The surface this binder covers is an exposed beta strand with a helix on either side. The target, a TIGR01244 family protein from Hyphomicrobiales, offers backbone hydrogen bonds along that strand, charged and polar side chains on one helix, and several alanines and an asparagine on the other.

Target sequence: MDIKQIDDCFSTTGQIRPEQVEALAAEGYRLIVCNRPDGEDAGQPAFAEIAEAASKAGISAVHIPMTGAPTGAQVDALRNAMAGVDGKILGYCRSGARSQKIHAALND

Starting design, a 93-residue minibinder: QQQQRSRSVRVEVYSRDGNYFLRLTDLYNGFALVRRFSEESLERSLRRFYRNFLQNYPIYFESSERTRERSNFTLEELLREFRRLIRRLRRRQ

In silico complex, binder last:
Amino acid sequence: MDIKQIDDCFSTTGQIRPEQVEALAAEGYRLIVCNRPDGEDAGQPAFAEIAEAASKAGISAVHIPMTGAPTGAQVDALRNAMAGVDGKILGYCRSGARSQKIHAALND
Amino acid sequence: QQQQRSRSVRVEVYSRDGNYFLRLTDLYNGFALVRRFSEESLERSLRRFYRNFLQNYPIYFESSERTRERSNFTLEELLREFRRLIRRLRRRQ
């Protein structure tokens, strides 16, 4: 898993699998952000599968699917989901690029 | 006058493996949040979401026993419903 740290609390990566979530929780991640719409690729885990794994690991997950540049509604949703998180946050999509873009939009 | 198109946010509370979770589903935008909370943090979390997100949209409320739909919830109404649901979830455990 190739995780790119963006700032002190936010990192990005490509598609994760449900079986990786427990290890991520053990590494201090407390919120998983999915910026990938369901059904982009065959064999892609649905967000519901990731959220189920997150629940079992005792951490939070949010689905903010993006197909292009982040919208105001998507940025607001991310800001609200991150509020009060005491720990690391991991954003993912197919490659991590969309998660990097929406994180960058938080500062604009 | 702006015609308000109804946008429902489904709000659910449930427990799993000794943790409580708040599930918020924005049916219009397709966003979903599953957030872990403690009873102590419920009010803080809900006040934040209400102030920044929920008060601008019709809300309906769903539990494992009954489905409810309401618009223009006050924060205190939502807190009462969640406390009630948490008590019921405790009894099932």
């Amino acid at each position: 898993m190739d995780i790119k740290q963006i700032d002190d609390c936010f990192s990005t990566t490509g598609q994760i699998r449900p079986e990786q979530v427990e290890a991520l929780a053990a590494e201090g991640y407390r919120l998983i952000v999915c910026n990938r719409p369901d059904g982009e690729d065959a064999g892609q885990p649905a967000f519901a599968e990731i959220a189920e794994a997150a629940s079992k690991a005792g951490i939070s997950a949010v689905h903010i699917p993006m197909t292009g540049a982040p919208t105001g509604a998507q940025v607001d949703a991310l800001r609200n989901a991150m509020a009060g998180v005491d720990g690391k946050i991991l954003g993912y999509c197919r490659s991590g690029a969309r998660s990097q873009k929406i994180h960058a939009a938080l500062n604009d | 006058q702006q015609q308000q198109r109804s946008r429902s946010v489904r709000v659910e509370v449930y427990s799993r493996d000794g943790n409580y979770f708040l599930r918020l589903t924005d049916l219009y935008n397709g966003f979903a949040l599953v957030r872990r909370f403690s009873e102590e943090s419920l009010e803080r979390s809900l006040r934040r979401f209400y102030r920044n997100f929920l008060q601008n949209y019709p809300i309906y409320f769903e539990s494992s026993e009954r489905t409810r739909e309401r618009s223009n919830f006050t924060l205190e109404e939502l807190l009462r419903e969640f406390r009630r649901l948490i008590r019921r979830l405790r009894r099932r455990q």

All structures here were computed, and the effect of each edit was estimated from the modelled interface rather than measured.

At the start, Ala32 and Val34 in the binder's third strand paired with the backbone of target His63 and Ala61. Binder Phe31 and Leu33 added hydrophobic packing, Tyr14, Arg16 and Phe21 met the target helix around Ser55, and the binder's second helix reached target Asn80 and Ala83. Each candidate was made from, and compared with, the best design so far, called the reference.

## Candidate 1: F53Y

With F53Y, in the binder's second helix, the design was predicted to bind more tightly. Phe53 had only grazed target Asn80, whereas tyrosine settled against it, although binder Phe31 lost its packing with target Pro65. A ring tipped with a hydroxyl may be a better neighbour for a polar amide. This became the reference.

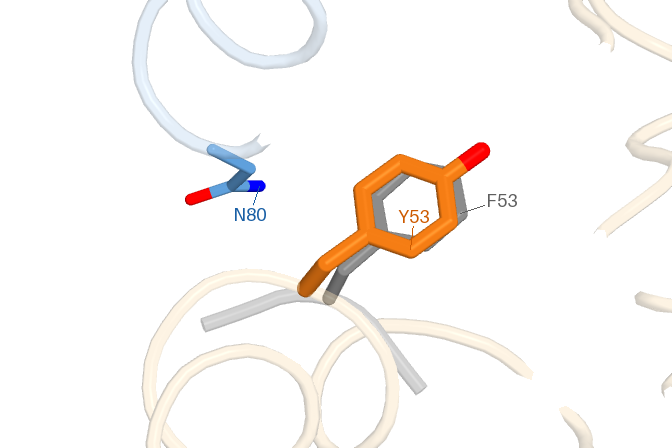
F53Y beside target Asn80, with the old side chain in gray, the new one in orange and the target in blue. In every panel, a dashed line is a polar contact in that particular model; a bond that most other predictions lack is treated as absent in the text.

## Candidate 2: R10Y

R10Y, in the first strand, also tightened predicted binding and was kept. Neither arginine nor tyrosine made a lasting contact with the target, so the interface does not explain the gain. Tyrosine's liking for beta strands might have helped the binder's own sheet.

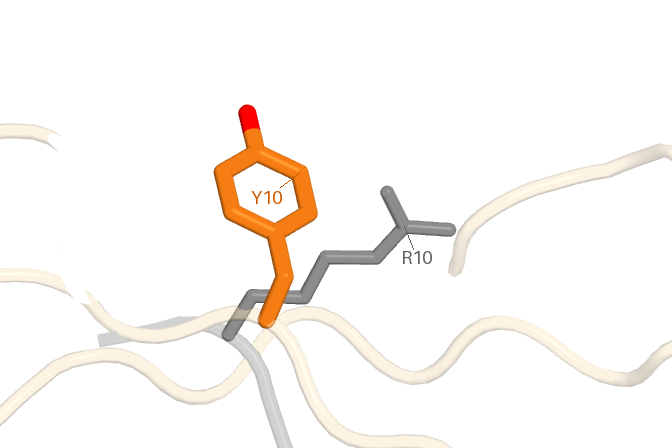
R10Y, with no target residue near enough to draw.

## Candidate 3: A32T

A32T, in the third strand, left predicted binding about the same. Like alanine, threonine rested against target Phe47 and paired with the backbone of His63, so its extra bulk brought no new partner. Binder Tyr53 lost its packing against target Asn80. The reference kept alanine.

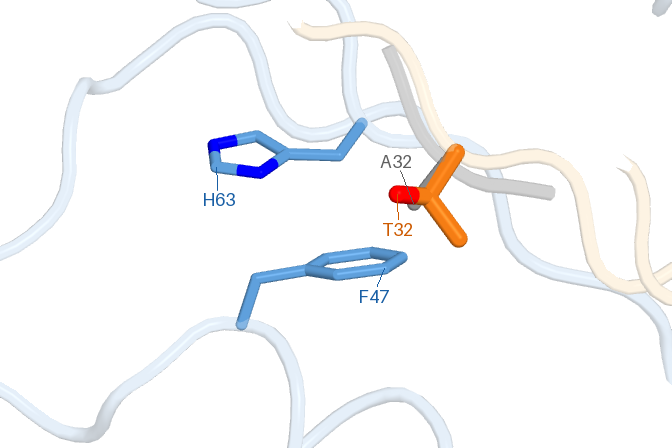
A32T with target Phe47 and His63.

## Candidate 4: F31I and L79R

Combining F31I in the third strand with L79R in the third helix gave a design predicted to bind more weakly. The Phe31 ring had spanned target Ile64, Ala73, Gln74 and Ala77, while the smaller isoleucine held only Ala77. Binder Phe49 also replaced Tyr53 against target Asn80. Position 79 had no stable target contact either way, making the missing ring the likelier cause, though the edits were not separated. Neither was kept.

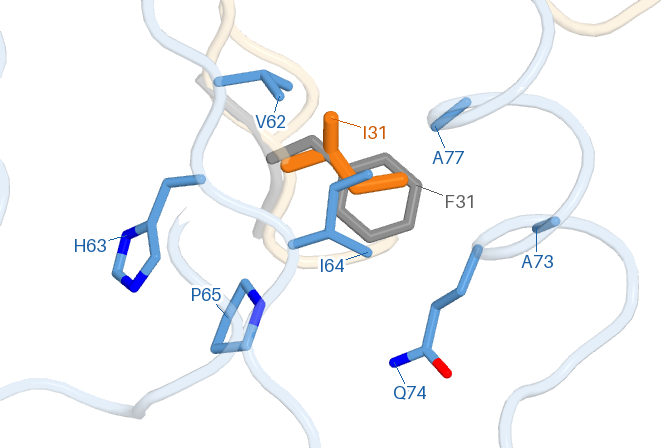
F31I among target residues including Ile64, Ala73, Gln74 and Ala77.

## Candidate 5: A32P

Predicted binding fell sharply with A32P, and the edit was dropped. Proline lay against target Phe47 and His63 and retained a backbone hydrogen bond with His63, while binder Asn52 gained a hydrogen bond to target Asn80. These contacts do not account for the loss. Proline, however, lacks a backbone NH and restricts the chain's shape, which probably suits a pairing strand poorly.

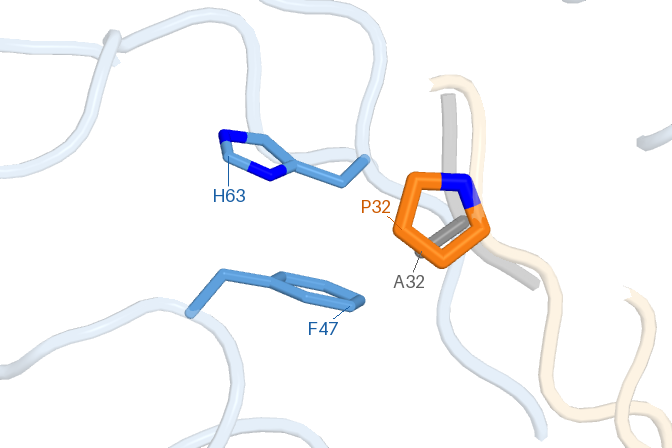
A32P with target Phe47 and His63.

## Candidate 6: L33F and R35I

The design carrying L33F and R35I, both in the third strand, was predicted to bind far more tightly. Leu33 had reached only target Val62, but phenylalanine extended to Ala77 and Ala81, whose small side chains plausibly leave room for a ring. Position 35 stayed peripheral, with arginine skimming target Ser60, Ala83 and Gly84, and isoleucine skimming Ser60 and Val62.

Nearby, binder Arg48 now lay against target Asn80 and hydrogen-bonded to its side chain and backbone, while Tyr53 gave up its packing there. This comparison alone could not divide the credit between the edits, and both entered the reference.

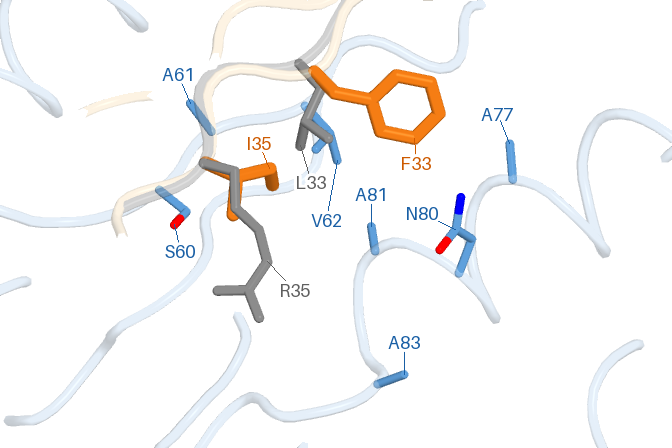
L33F and R35I facing target residues including Ser60, Val62, Ala77 and Ala81.

## Candidate 7: E40R

E40R reversed a charge in the second helix and weakened predicted binding, so Glu40 stayed. Neither residue held a consistent target contact, yet binder Arg48 lost its hydrogen bonds and packing with target Asn80. The effect may have been indirect, through a shift of the helix.

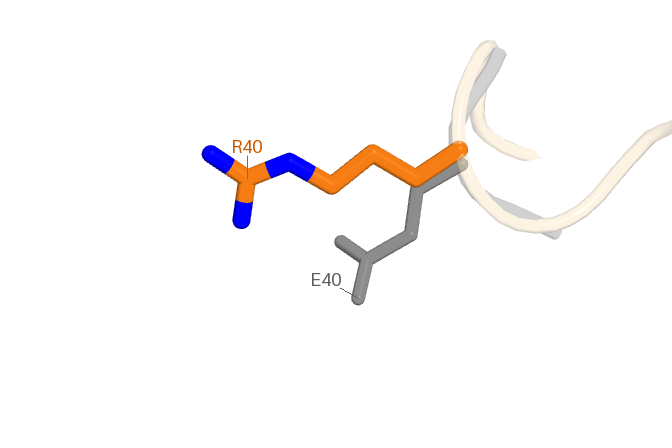
E40R, with no target residue close enough to show.

## Candidate 8: F49L

After F49L, also in the second helix, the design was predicted to bind more weakly. Both side chains merely brushed target Asn80, but neighbouring Arg48 again lost its hold on that residue. The ring, which was retained, may help position the arginine.

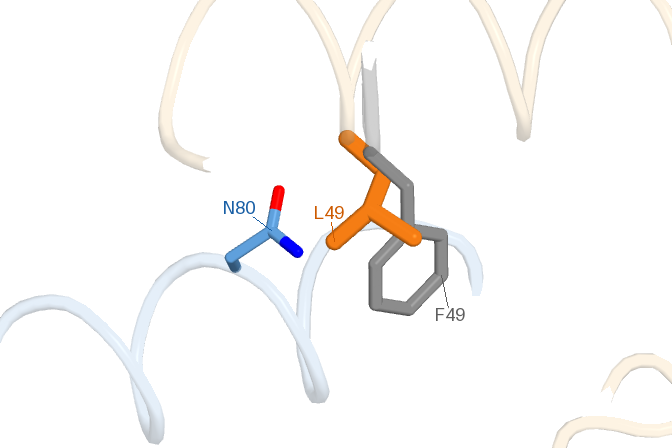
F49L near target Asn80.

## Candidate 9: F31T and R48L

Together, F31T and R48L made predicted binding much weaker and were discarded. Small, polar Thr31 made only glancing contact with the target patch around Ile64 and Ala77 that phenylalanine had covered. Leu48 still leaned on target Ala83, but its hydrocarbon side chain could not replace arginine's hydrogen bonds to Asn80 and the Ala83 backbone. Either loss, or both, could explain the result.

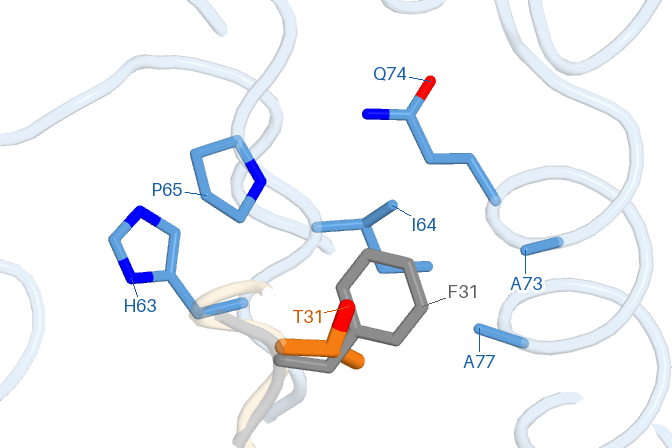
F31T with target residues including Ile64, Ala73, Gln74 and Ala77.

## Candidate 10: R48K and F49E

The adjacent edits R48K and F49E lowered predicted affinity. Lysine kept a hydrogen bond to the backbone of target Asn80, but lost arginine's other contacts with Asn80 and Ala83. Glu49 found no regular partner, and binder Phe33 slipped off target Ala81. Arginine's broad, branched tip may bridge this site better than lysine's amine, although replacing the ring next door could matter as much. The reference stood.

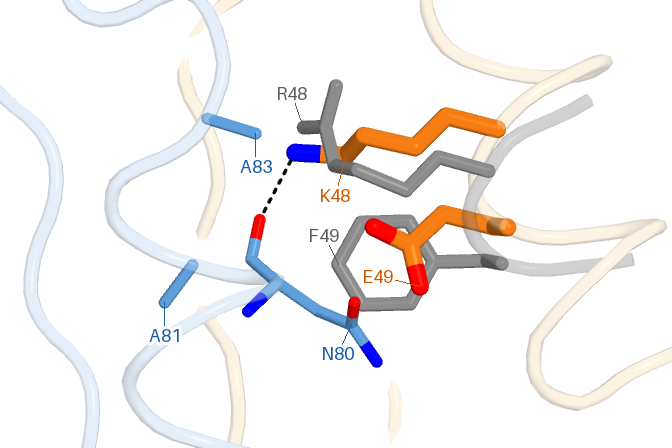
R48K and F49E near target Asn80, Ala81 and Ala83.

## Candidate 11: V34A

Trimming the third strand with V34A gave a design predicted to bind more weakly. Backbone pairing with target Ala61 survived, while binder Arg48 lost its hydrogen bond to the side chain of target Asn80. Valine favors strands more than alanine does and may steady this segment. It stayed in the reference.

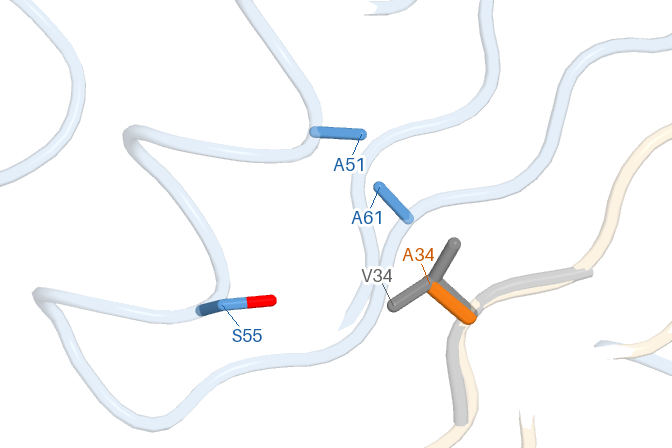
V34A with target Ala51, Ser55 and Ala61.

## Candidate 12: N29Q and F33V

With N29Q in a loop and F33V in the third strand, the binder was predicted to bind far more weakly. Asn29 had lightly touched target Ala73, and Phe33 had covered Val62, Ala77 and Ala81. The edited binder could not be placed reliably on the target, so its contacts cannot be read. Losing the ring is a plausible but unisolated cause, and neither edit was kept.

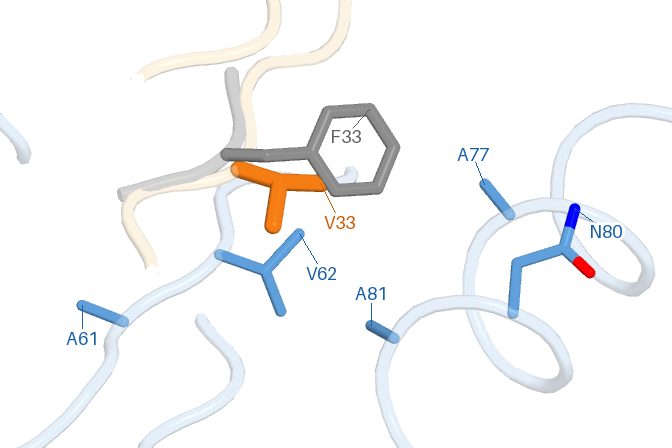
F33V with target residues including Val62, Ala77 and Ala81.

## Candidate 13: R16K and R48E

Pairing R16K in the first strand with R48E weakened predicted binding, leaving the reference unchanged. Lys16 preserved arginine's salt bridge to target Glu52 and its packing against Ser55 and Lys56. Glu48 only grazed target Asn80, with the hydrogen bonds to Asn80 and Ala83 gone. That points toward position 48, since a carboxylate cannot donate hydrogen bonds to carbonyl oxygens.

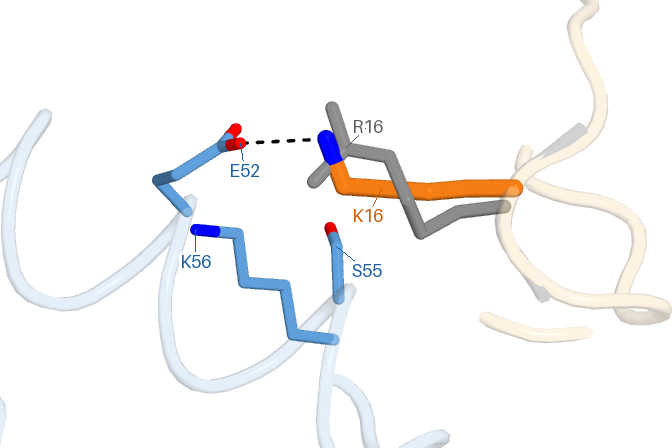
R16K with target Glu52, Ser55 and Lys56.

## Candidate 14: F49T

The F49T design was predicted to bind more weakly and was set aside. Threonine, like phenylalanine, scarcely met target Asn80, but binder Arg48 lost its bonds and packing there. Hydrophobic leucine and polar threonine had now done the same thing, suggesting that the ring's size or shape supports this corner of the interface.

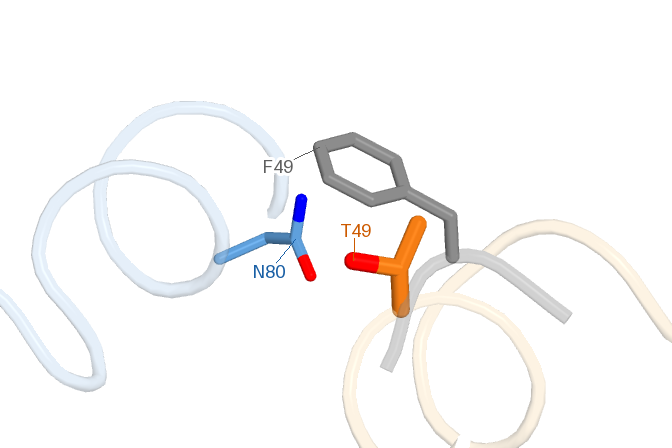
F49T near target Asn80.

## Candidate 15: F33I and I35F

F33I and I35F swapped two side chains along the third strand, and predicted affinity dropped steeply. Ile33 held target Val62 but missed Ala77 and Ala81, while Phe35 only brushed Ser60 and Ala81. Binder Arg48 also lost its bond to the side chain of target Asn80. A ring at 35 apparently could not stand in for one at 33, and the swap was not kept.

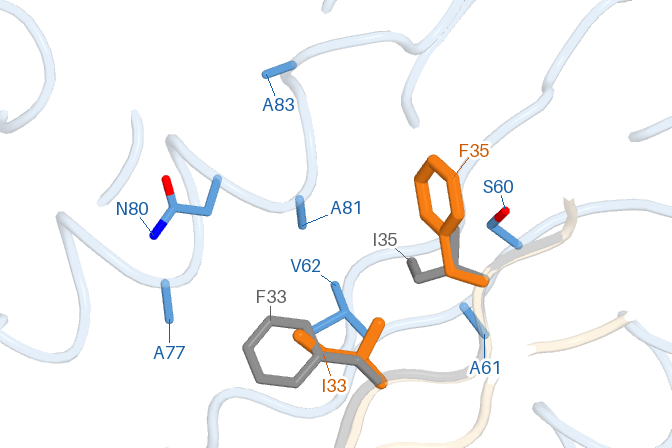
F33I and I35F with target residues including Ser60, Val62, Ala77 and Ala81.

## Candidate 16: F33L

F33L restored the starting leucine, and the design was predicted to bind far more weakly. Packing shrank to target Val62, leaving Ala77 and Ala81 behind, and binder Arg48 lost its hydrogen bond to the target's Asn80 side chain. Because Ile35 remained, this candidate isolated the value of Phe33, which probably comes from reaching across target strand and helix together. Phenylalanine stayed.

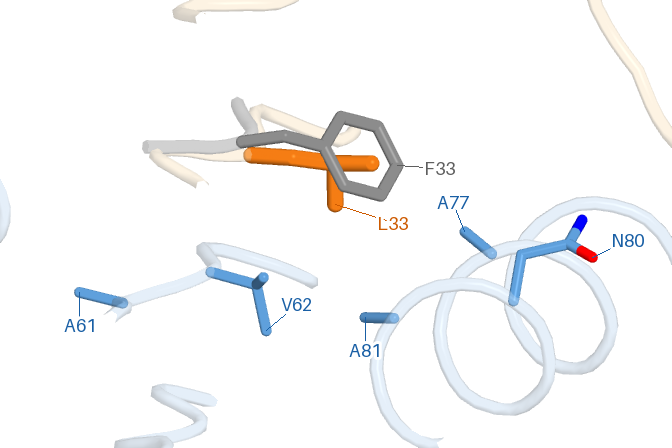
F33L with target residues including Val62, Ala77 and Ala81.

## Candidate 17: A32L

A32L led to weaker predicted binding and was not adopted. Leucine kept the backbone pairing with target His63 and added packing against Phe47, which alanine lacked in this reference. Binder Asn52 also moved against target Asn80, but Arg48 lost its bond to that side chain. The added bulk may have nudged the interface out of its better arrangement.

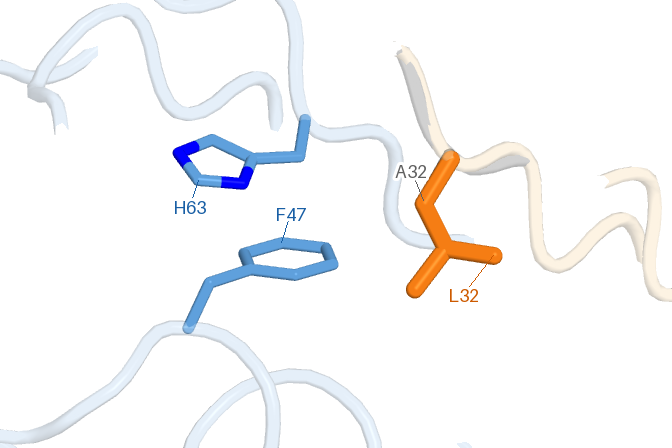
A32L with target Phe47 and His63.

## The final design

Candidate 6 was the best overall. It carried F53Y, R10Y, L33F and R35I, had a confidently modelled interface, and was predicted to bind far more tightly than the starting design.

Final sequence: QQQQRSRSVYVEVYSRDGNYFLRLTDLYNGFAFVIRFSEESLERSLRRFYRNYLQNYPIYFESSERTRERSNFTLEELLREFRRLIRRLRRRQ

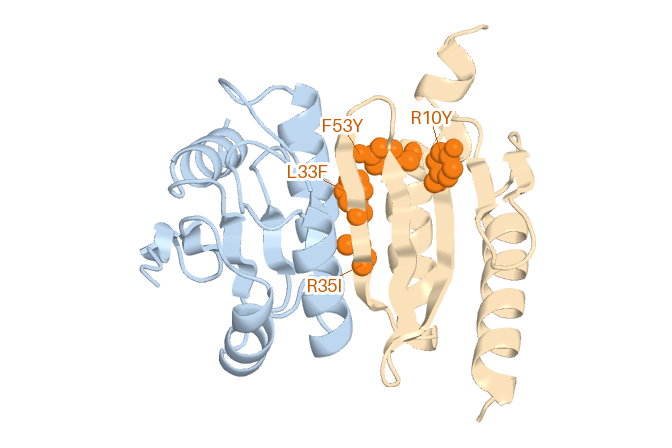
The final complex, with the target in pale blue, the binder in pale orange and side chains changed from the start as orange spheres.

## What this target wants

The predictions favored a binder strand paired with target Ala61 and His63, with valine at binder position 34 and a small residue at 32. That strand did best with phenylalanine at 33, spanning target Val62, Ala77 and Ala81. They also favored phenylalanine at 31, over target Ile64 and the adjoining helix, and arginine at 48, bonding to target Asn80 and Ala83, though these positions were only edited alongside others. Binder Phe49, Glu40 and Tyr10 seemed to help indirectly, and Tyr53 helped when introduced. On the other flank, binder Tyr14 and Phe21 met target Ser55, and a positive side chain at 16 paired with target Glu52.

The changes to avoid, by these predictions, were proline or leucine at 32, alanine at 34, smaller replacements for the rings at 33, 49 and probably 31, and edits that loosened Arg48's hold on target Asn80.